# Shaping a nanobody against the acetolactate synthase small subunit

The nanobody covers a patch of the bacterial acetolactate synthase small subunit where a helix bearing charged side chains leads through a loop into a strand with accessible backbone. All structures and binding effects here are computed, and none has been checked by experiment.

Target: MYDTIIELRVRNHPGVMSHITGLFSRRAFNLEGIICGPVGDGTQSRMILLVNKNHRLDQMIKQLEKLYDVLAVSIREDTDRVHYPWVYGQG

Starting nanobody: ELQLVESGGGLVQAGGSLTVSCAASGRTYRIFNMGWSRQAPGKERELVAGITRYGDTEYADSVKGRFTISRDNAKNTLYLQMNSLKPEDTAMYYCAAAVIWRRDFDWNTDFEYWGQGTQVTVSG

Co-folded model of the target and the binder:
């Protein structure tokens, strides 16, 4: 169950997913789901992080924005109406 | 969806002051980067002032020292205090918002949500 989607655009570099998931782990912020895949020419990936908002969310977003490999961050809070057709298996 | 409603526009004499406000609803206000843009007749929409979710501000050169952007996250309200108004400040003033952060965020092109605008008219 989740009420918030954090969408990231990231450099497709070794270890980027580990760095991002480690950030959440070190701060005891549970990730309810993770969806990741390459976009465009494959030099970048889109990551969808499914979370429940809490008092630490703003600081978590700020920390994501500081990561070298994170190029963009977007937040959506109305997950009942959000559809990401490119999220899985769309070739 | 986020809804933005501007208010406080009107007619003011040159040299006067005016505050316009923007009420936000429908989504969590504090996560948005916010801004004011304006469009005069026959001109393109241009940034007036921006304020990040962290409180950092940006101003167009034409308004620096005269305009102040501020936000009240408890009231979900964005403000633009306009002092020393000039006839060239006459425009429709729009409240704008974005949840996206980008390393190269463009205050002129990256806003996702817009209000309907409030007219500010400065007469000589």
């Amino acid at each position: 169950m989740y009420d918030t989607i954090i969408e990231l655009r990231v450099r497709n570099h070794p270890g980027v997913m580990s760095h991002i998931t480690g950030l959440f782990s070190r701060r005891a912020f549970n990730l309810e789901g993770i969806i990741c895949g390459p976009v465009g020419d494959g030099t970048q990936s889109r990551m969808i992080l499914l979370v429940n908002k809490n008092h630490r969310l703003d600081q978590m977003i700020k920390q994501l924005e500081k990561l070298y490999d994170v190029l963009a961050v977007s937040i959506r809070e109305d997950t009942d109406r959000v559809h990401y057709p490119w999220v899985y298996g769309q070739g | 969806e986020l809804q933005l409603v501007e208010s406080g526009g009107g007619l003011v004499q040159a040299g006067g002051s005016l505050t316009v406000s923007c009420a936000a609803s429908g989504r969590t206000y504090r996560i948005f980067n916010m801004g004011w843009s304006r469009q005069a007749p026959g001109k393109e929409r241009e940034l007036v002032a921006g304020i990040t979710r962290y409180g950092d501000t940006e101003y167009a050169d034409s308004v620096k020292g005269r305009f102040t952007i501020s936000r009240d996250n408890a009231k979900n309200t964005l403000y633009l205090q306009m002092n020393s108004l000039k006839p060239e400040d006459t425009a429709m003033y729009y409240c704008a918002a974005a949840v996206i952060w980008r390393r190269d965020f463009d205050w002129n092109t990256d806003f996702e949500y817009w209000g309907q605008g409030t007219q500010v008219t400065v007469s000589g």

Numbering is sequential along each chain, not by an antibody scheme. Among the nanobody's binding loops, CDR1 initially meets target Asp58 and Glu77, CDR2 meets target Lys62 and Glu65 on the helix, and CDR3 hydrogen-bonds to the loop and strand. Each round makes substitutions in the parent, the best nanobody so far.

## p.Tyr54Asp + p.Ile100Gln + p.Trp101Phe + p.Arg103Asn

What's the verdict on these substitutions? Unfavourable, with weaker predicted binding.

In the parent, Tyr54 hydrogen-bonds to target Glu65, Ile100 rests on target Ser74, and Trp101 and Arg103 bond to target backbone. The variant cannot be placed reliably, and no single substitution can be blamed.

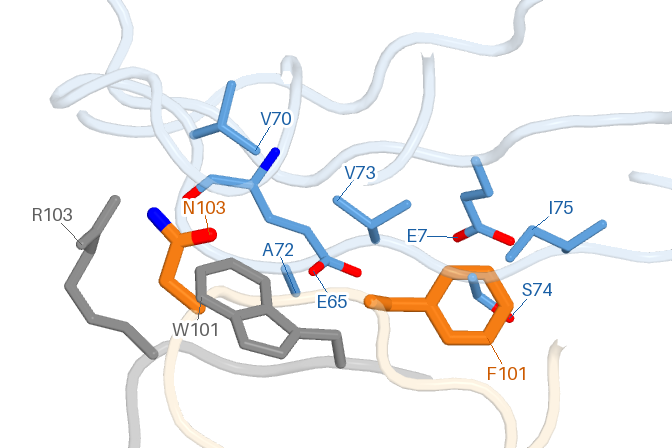
Here p.Trp101Phe + p.Arg103Asn is overlaid on the parent's pose near target Glu65 and Val73, with old side chains gray, new ones orange and target residues blue. The close-ups each come from a single predicted structure, whose polar contacts are dashed; some don't hold up in repeat predictions, and the text doesn't count them.

## p.Trp101Arg

Is p.Trp101Arg an upgrade over the parent? Yes, a predicted upgrade, and it is carried forward.

Arginine gives up tryptophan's packing against target Ala72 and Val73 but keeps the backbone bond to the latter. A new salt bridge with target Glu65 may explain the gain, though the pose also shifts, bringing binder Thr28 and Tyr29 against target Asp78 and Arg76, respectively.

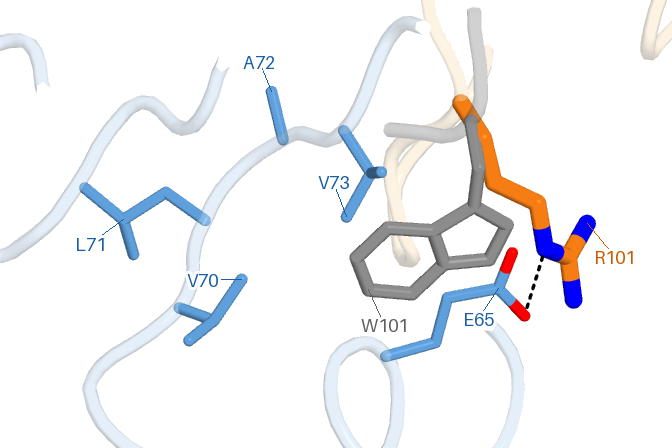
The p.Trp101Arg site beside target Glu65, Ala72 and Val73.

## p.Thr28Asn

Is p.Thr28Asn a gain, a loss or neutral? A large predicted loss.

Binder Thr28 lies against target Arg76 and Asp78 and shares a backbone hydrogen bond with target Glu77. Asparagine may fit this spot poorly, but no dependable pose emerges to show how.

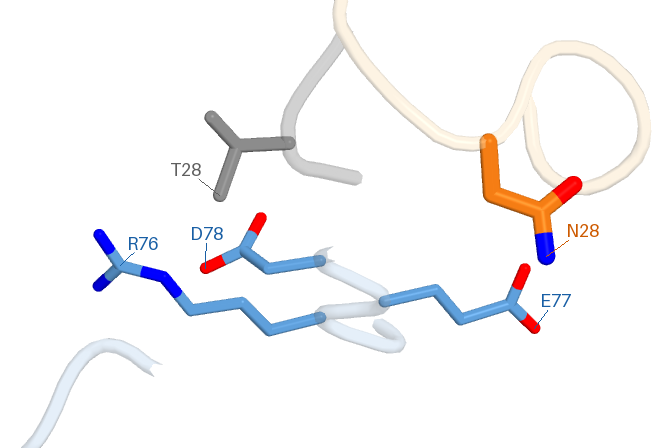
An overlay of p.Thr28Asn on the parent's pose, near target Arg76, Glu77 and Asp78.

## p.Arg30Asp

What's the verdict on p.Arg30Asp? Unfavourable, with much weaker modelled binding.

Binder Arg30 forms salt bridges with target Asp58 and Glu77 and leans on target Ile75. Aspartate plausibly turns attraction into repulsion, and the variant's placement becomes uncertain.

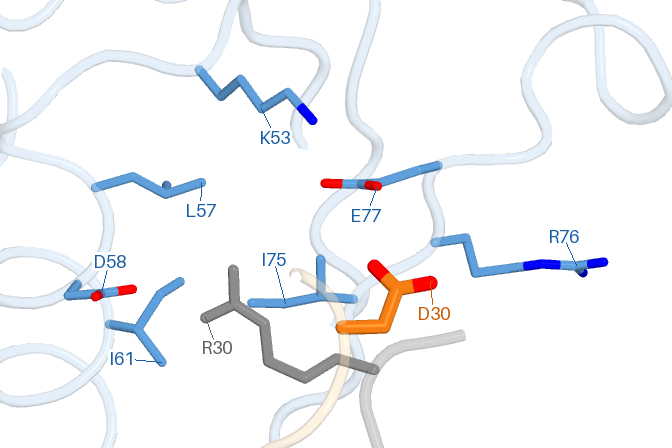
The p.Arg30Asp site with target Asp58, Ile75 and Glu77.

## p.Tyr29Val

Does p.Tyr29Val upgrade the parent? No, it's a steep predicted downgrade.

Binder Tyr29 covers target Ser74 and Arg76. Valine yields no trustworthy pose, perhaps because this particular parent relies on the ring's packing.

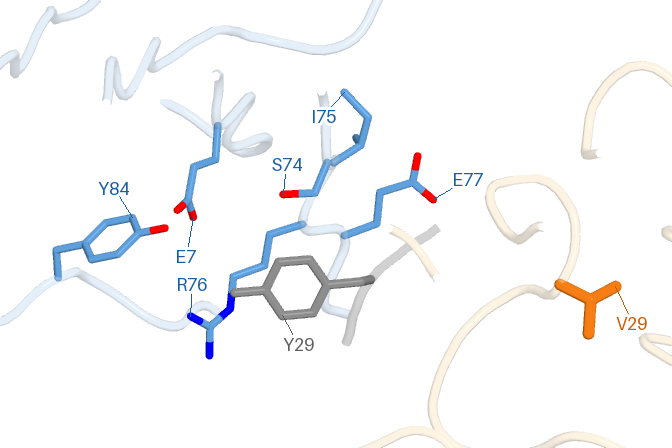
An overlay of p.Tyr29Val on the parent's pose, near target Ser74 and Arg76.

## p.Ile100Asn + p.Arg103Lys

Gain, loss or neutral for this pair? A large computed loss.

Binder Ile100 only grazes the strand, while Arg103 hydrogen-bonds to the backbone of target Glu65 and Leu67. Lysine may not reproduce arginine's spread of hydrogen bonds, but with paired substitutions and no settled pose, the cause stays open.

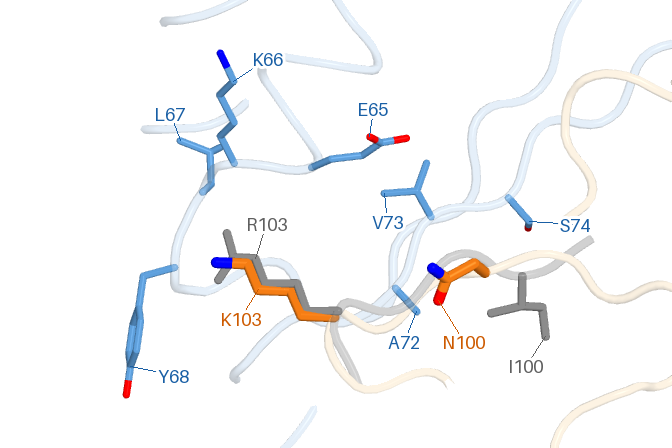
An overlay of p.Ile100Asn + p.Arg103Lys on the parent's pose, near target Glu65, Leu67 and Ser74.

## p.Arg30Ser

How does p.Arg30Ser fare? Unfavourably: predicted binding is far weaker.

Again no reliable pose emerges. Since serine is uncharged, losing arginine's reach to target Asp58, Ile75 and Glu77 seems costly even without repulsion.

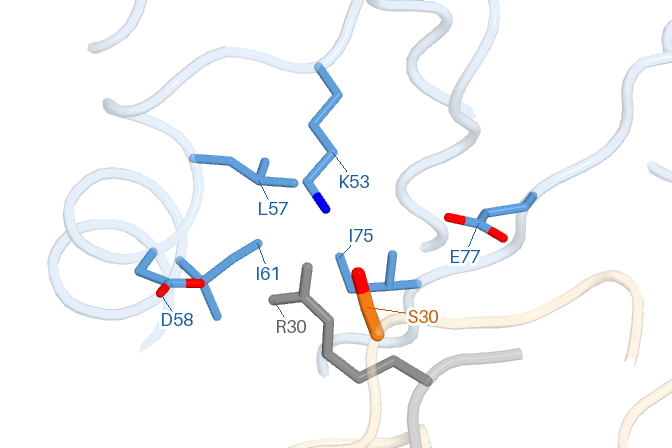
The p.Arg30Ser site with target Asp58, Ile75 and Glu77.

## p.Tyr29Glu

Is p.Tyr29Glu an upgrade? No, it's a large predicted downgrade.

Glutamate could in principle pair with target Arg76, yet the variant finds no convincing placement. Charge apparently cannot replace the ring's packing in this parent.

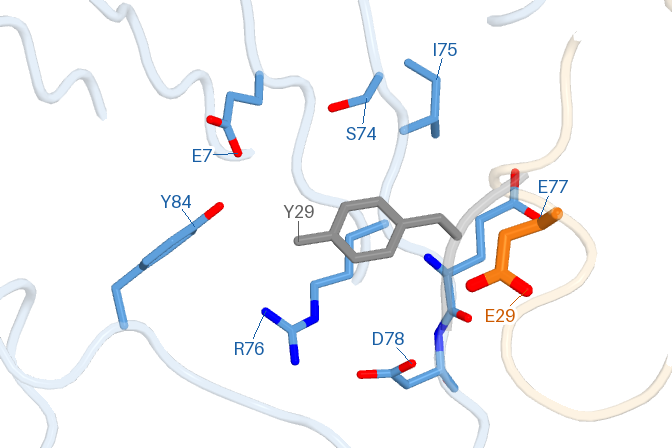
An overlay of p.Tyr29Glu on the parent's pose, near target Ser74 and Arg76.

## p.Thr28Asn + p.Arg101Val

Is this pair a gain, a loss or neutral? A large predicted loss.

Valine cannot keep arginine's salt bridge to target Glu65, and the pose is unresolved. However, p.Thr28Asn is damaging alone, so valine's share is unknown.

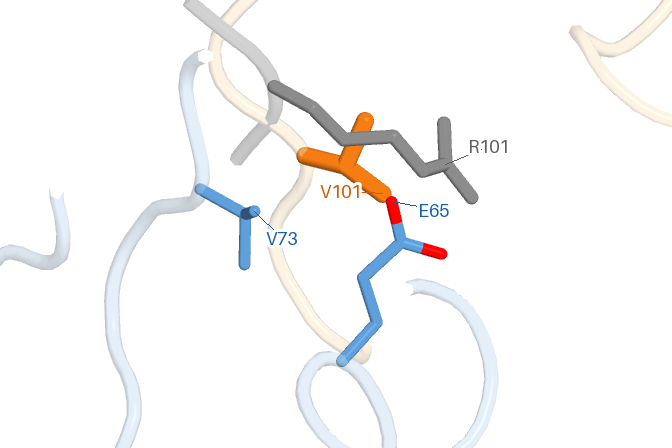
The p.Arg101Val site with target Glu65 and Val73.

## p.Tyr54Asn

What's the verdict on p.Tyr54Asn? Favourable: predicted binding improves, making this the parent.

Tyrosine rests against target Lys62, which asparagine merely brushes. That reduced contact does not explain the gain, though a new hydrogen bond and packing between binder Tyr29 and target Glu7 may contribute.

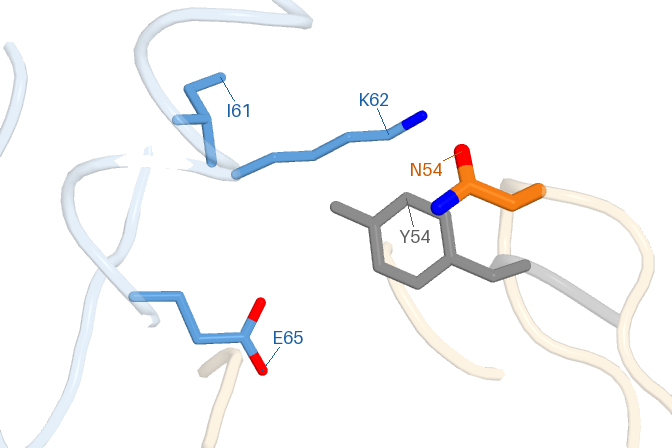
The p.Tyr54Asn site beside target Ile61, Lys62 and Glu65.

## p.Tyr29Gly + p.Arg101Trp

Is this pair an upgrade over the parent? Yes, a large predicted upgrade, and both substitutions are kept.

Glycine sheds most of tyrosine's contacts, while the restored tryptophan trades a salt bridge for packing across target Glu65, Ala72 and Val73. Binder Phe32 now reaches target Val73, and binder Arg103 regains a backbone bond to target Leu71, although salt bridges to target Glu77 disappear. A closer fit along the strand may make the tyrosine dispensable, but neither substitution is tested alone in this parent.

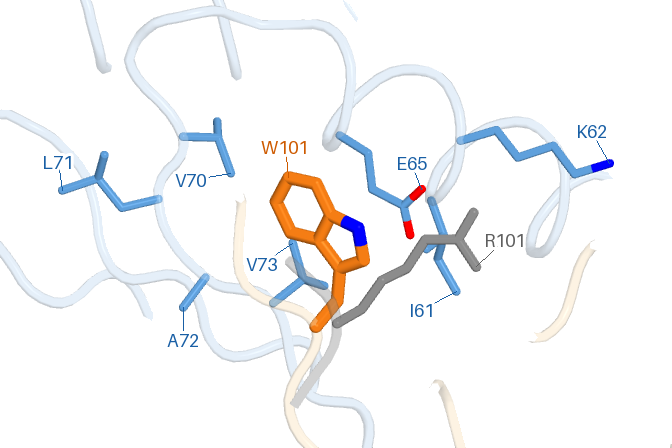
The p.Arg101Trp site with target Glu65, Ala72 and Val73.

## p.Asn54Arg

Gain, loss or neutral for p.Asn54Arg? Neutral in the prediction, so the parent stays.

Where asparagine makes little contact, arginine forms a salt bridge with target Glu65 but also presses against the positive target Lys62. Attraction and repulsion may cancel.

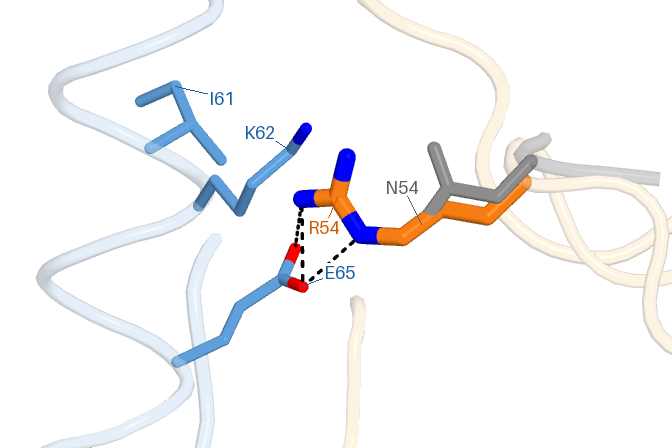
The p.Asn54Arg site beside target Lys62 and Glu65.

## p.Thr28Ser

What's the verdict on p.Thr28Ser? Neutral. Predicted binding is essentially unchanged, and the parent stands.

Binder Thr28 has no persistent contact in this parent. Serine adds a backbone hydrogen bond with target Glu77, to no evident benefit.

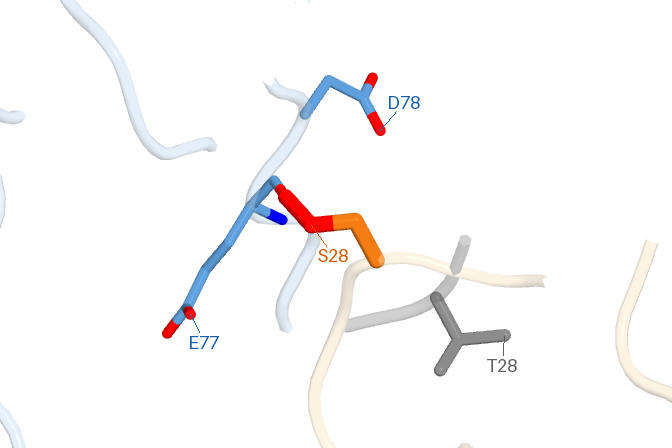
The p.Thr28Ser site near target Glu77 and Asp78.

## p.Thr28Ser + p.Arg53Tyr + p.Asn54Arg + p.Glu58Lys

Is this combination an upgrade? Yes, a predicted upgrade, and all four are carried forward.

Binder Arg54 now bridges to both target Asp58 and Glu65. Binder Tyr53 grazes target Asp58, while binder positions 28 and 58 still make no lasting contact. The accompanying substitutions may help arginine reach both acids, but the credit belongs to the set.

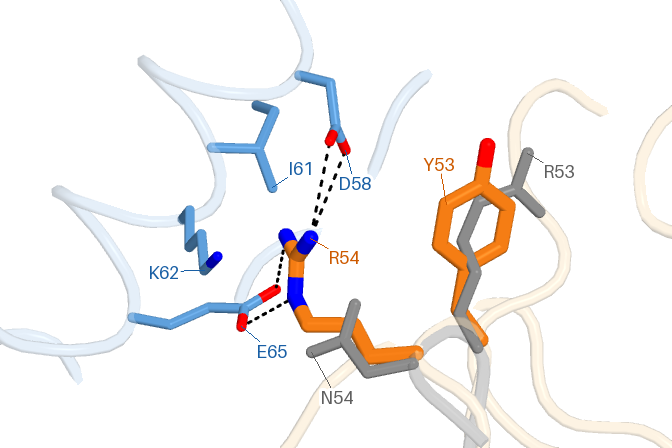
The p.Arg53Tyr + p.Asn54Arg sites with target Asp58, Lys62 and Glu65.

## p.Arg30Gln + p.Phe32Ser

Is this pair a gain, a loss or neutral? A predicted loss.

Glutamine still lies against target Ile75 but loses the salt bridge to target Asp58. Serine abandons phenylalanine's hydrophobic contacts with target Ile61, Val73 and Ile75. Either change could be responsible.

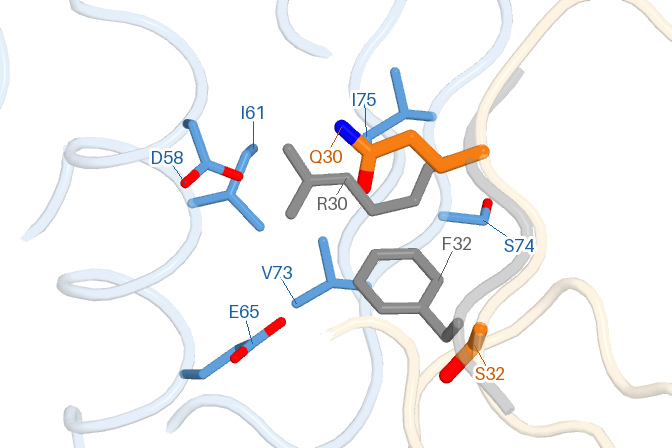
The p.Arg30Gln + p.Phe32Ser sites with target Asp58, Ile61, Val73 and Ile75.

## p.Ile100His

What's the verdict on p.Ile100His? Neutral. Modelled binding is about the same, so isoleucine stays.

Isoleucine skims target Ala72, Val73 and Ser74. Histidine sits more firmly on that serine, which apparently adds little.

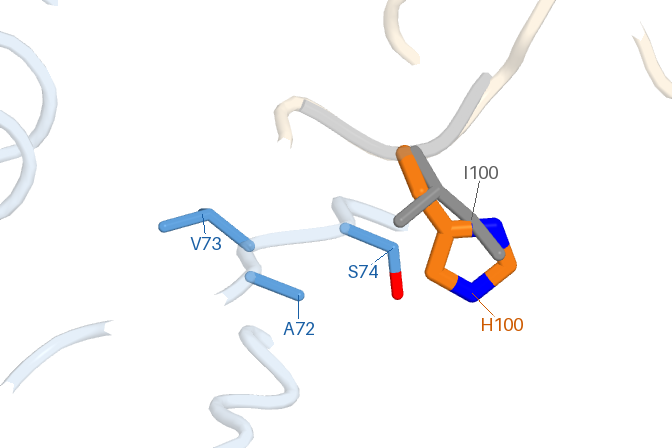
The p.Ile100His site beside target Ala72, Val73 and Ser74.

## p.Tyr53Lys + p.Ile100Val

Does this pair upgrade the parent? No, it's a predicted downgrade.

Valine skims the strand as isoleucine does. Lysine loses tyrosine's light contact with target Asp58, and binder Arg54 loses its salt bridge there. Tyrosine may therefore help position its neighbour, though this round does not isolate it.

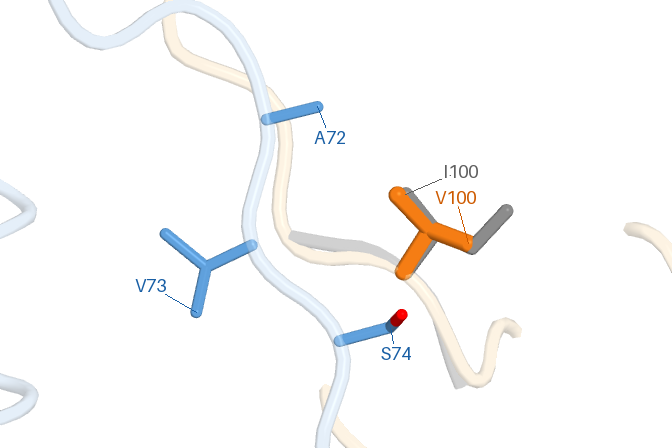
The p.Ile100Val site beside target Ala72, Val73 and Ser74.

## What this target wants

The best design carries p.Thr28Ser + p.Tyr29Gly + p.Arg53Tyr + p.Tyr54Arg + p.Glu58Lys and is predicted to bind far better than the starting nanobody.

Final nanobody: ELQLVESGGGLVQAGGSLTVSCAASGRSGRIFNMGWSRQAPGKERELVAGITYRGDTKYADSVKGRFTISRDNAKNTLYLQMNSLKPEDTAMYYCAAAVIWRRDFDWNTDFEYWGQGTQVTVSG

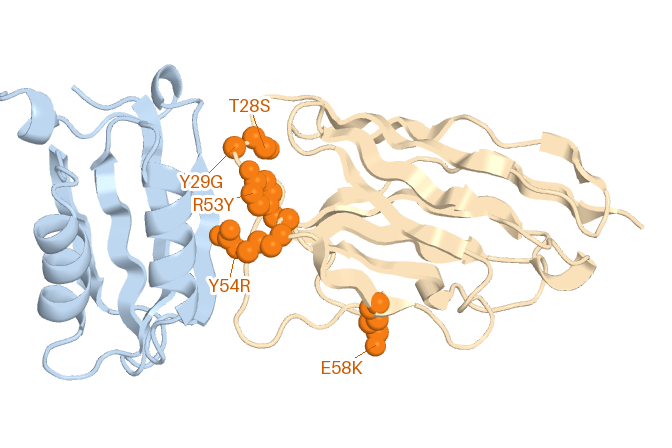
The whole final complex, with the target pale blue, the binder pale orange and side chains that differ from the start as orange spheres.

The predictions favour aromatic packing flanked by arginines. Binder Phe32 covers target Ile61, Val73 and Ile75, while binder Trp101 spans target Glu65 and Leu71 to Val73, pairing with the strand's backbone. Long, positive side chains suit the helix's acids: binder Arg30 reaches target Asp58, and binder Arg54 reaches both target Asp58 and Glu65, despite nearby target Lys62. Binder Arg103 hydrogen-bonds to the backbone of target Glu65, Leu67, Val70 and Leu71, despite nearby target Arg11.

The predictions disfavour short or acidic residues at binder position 30, and the combinations tried that replace binder Phe32, Tyr53 or Arg103. In the Arg101 parent, they also disfavour asparagine at 28 and valine or glutamate at 29, whereas the favoured design pairs small residues there with Trp101.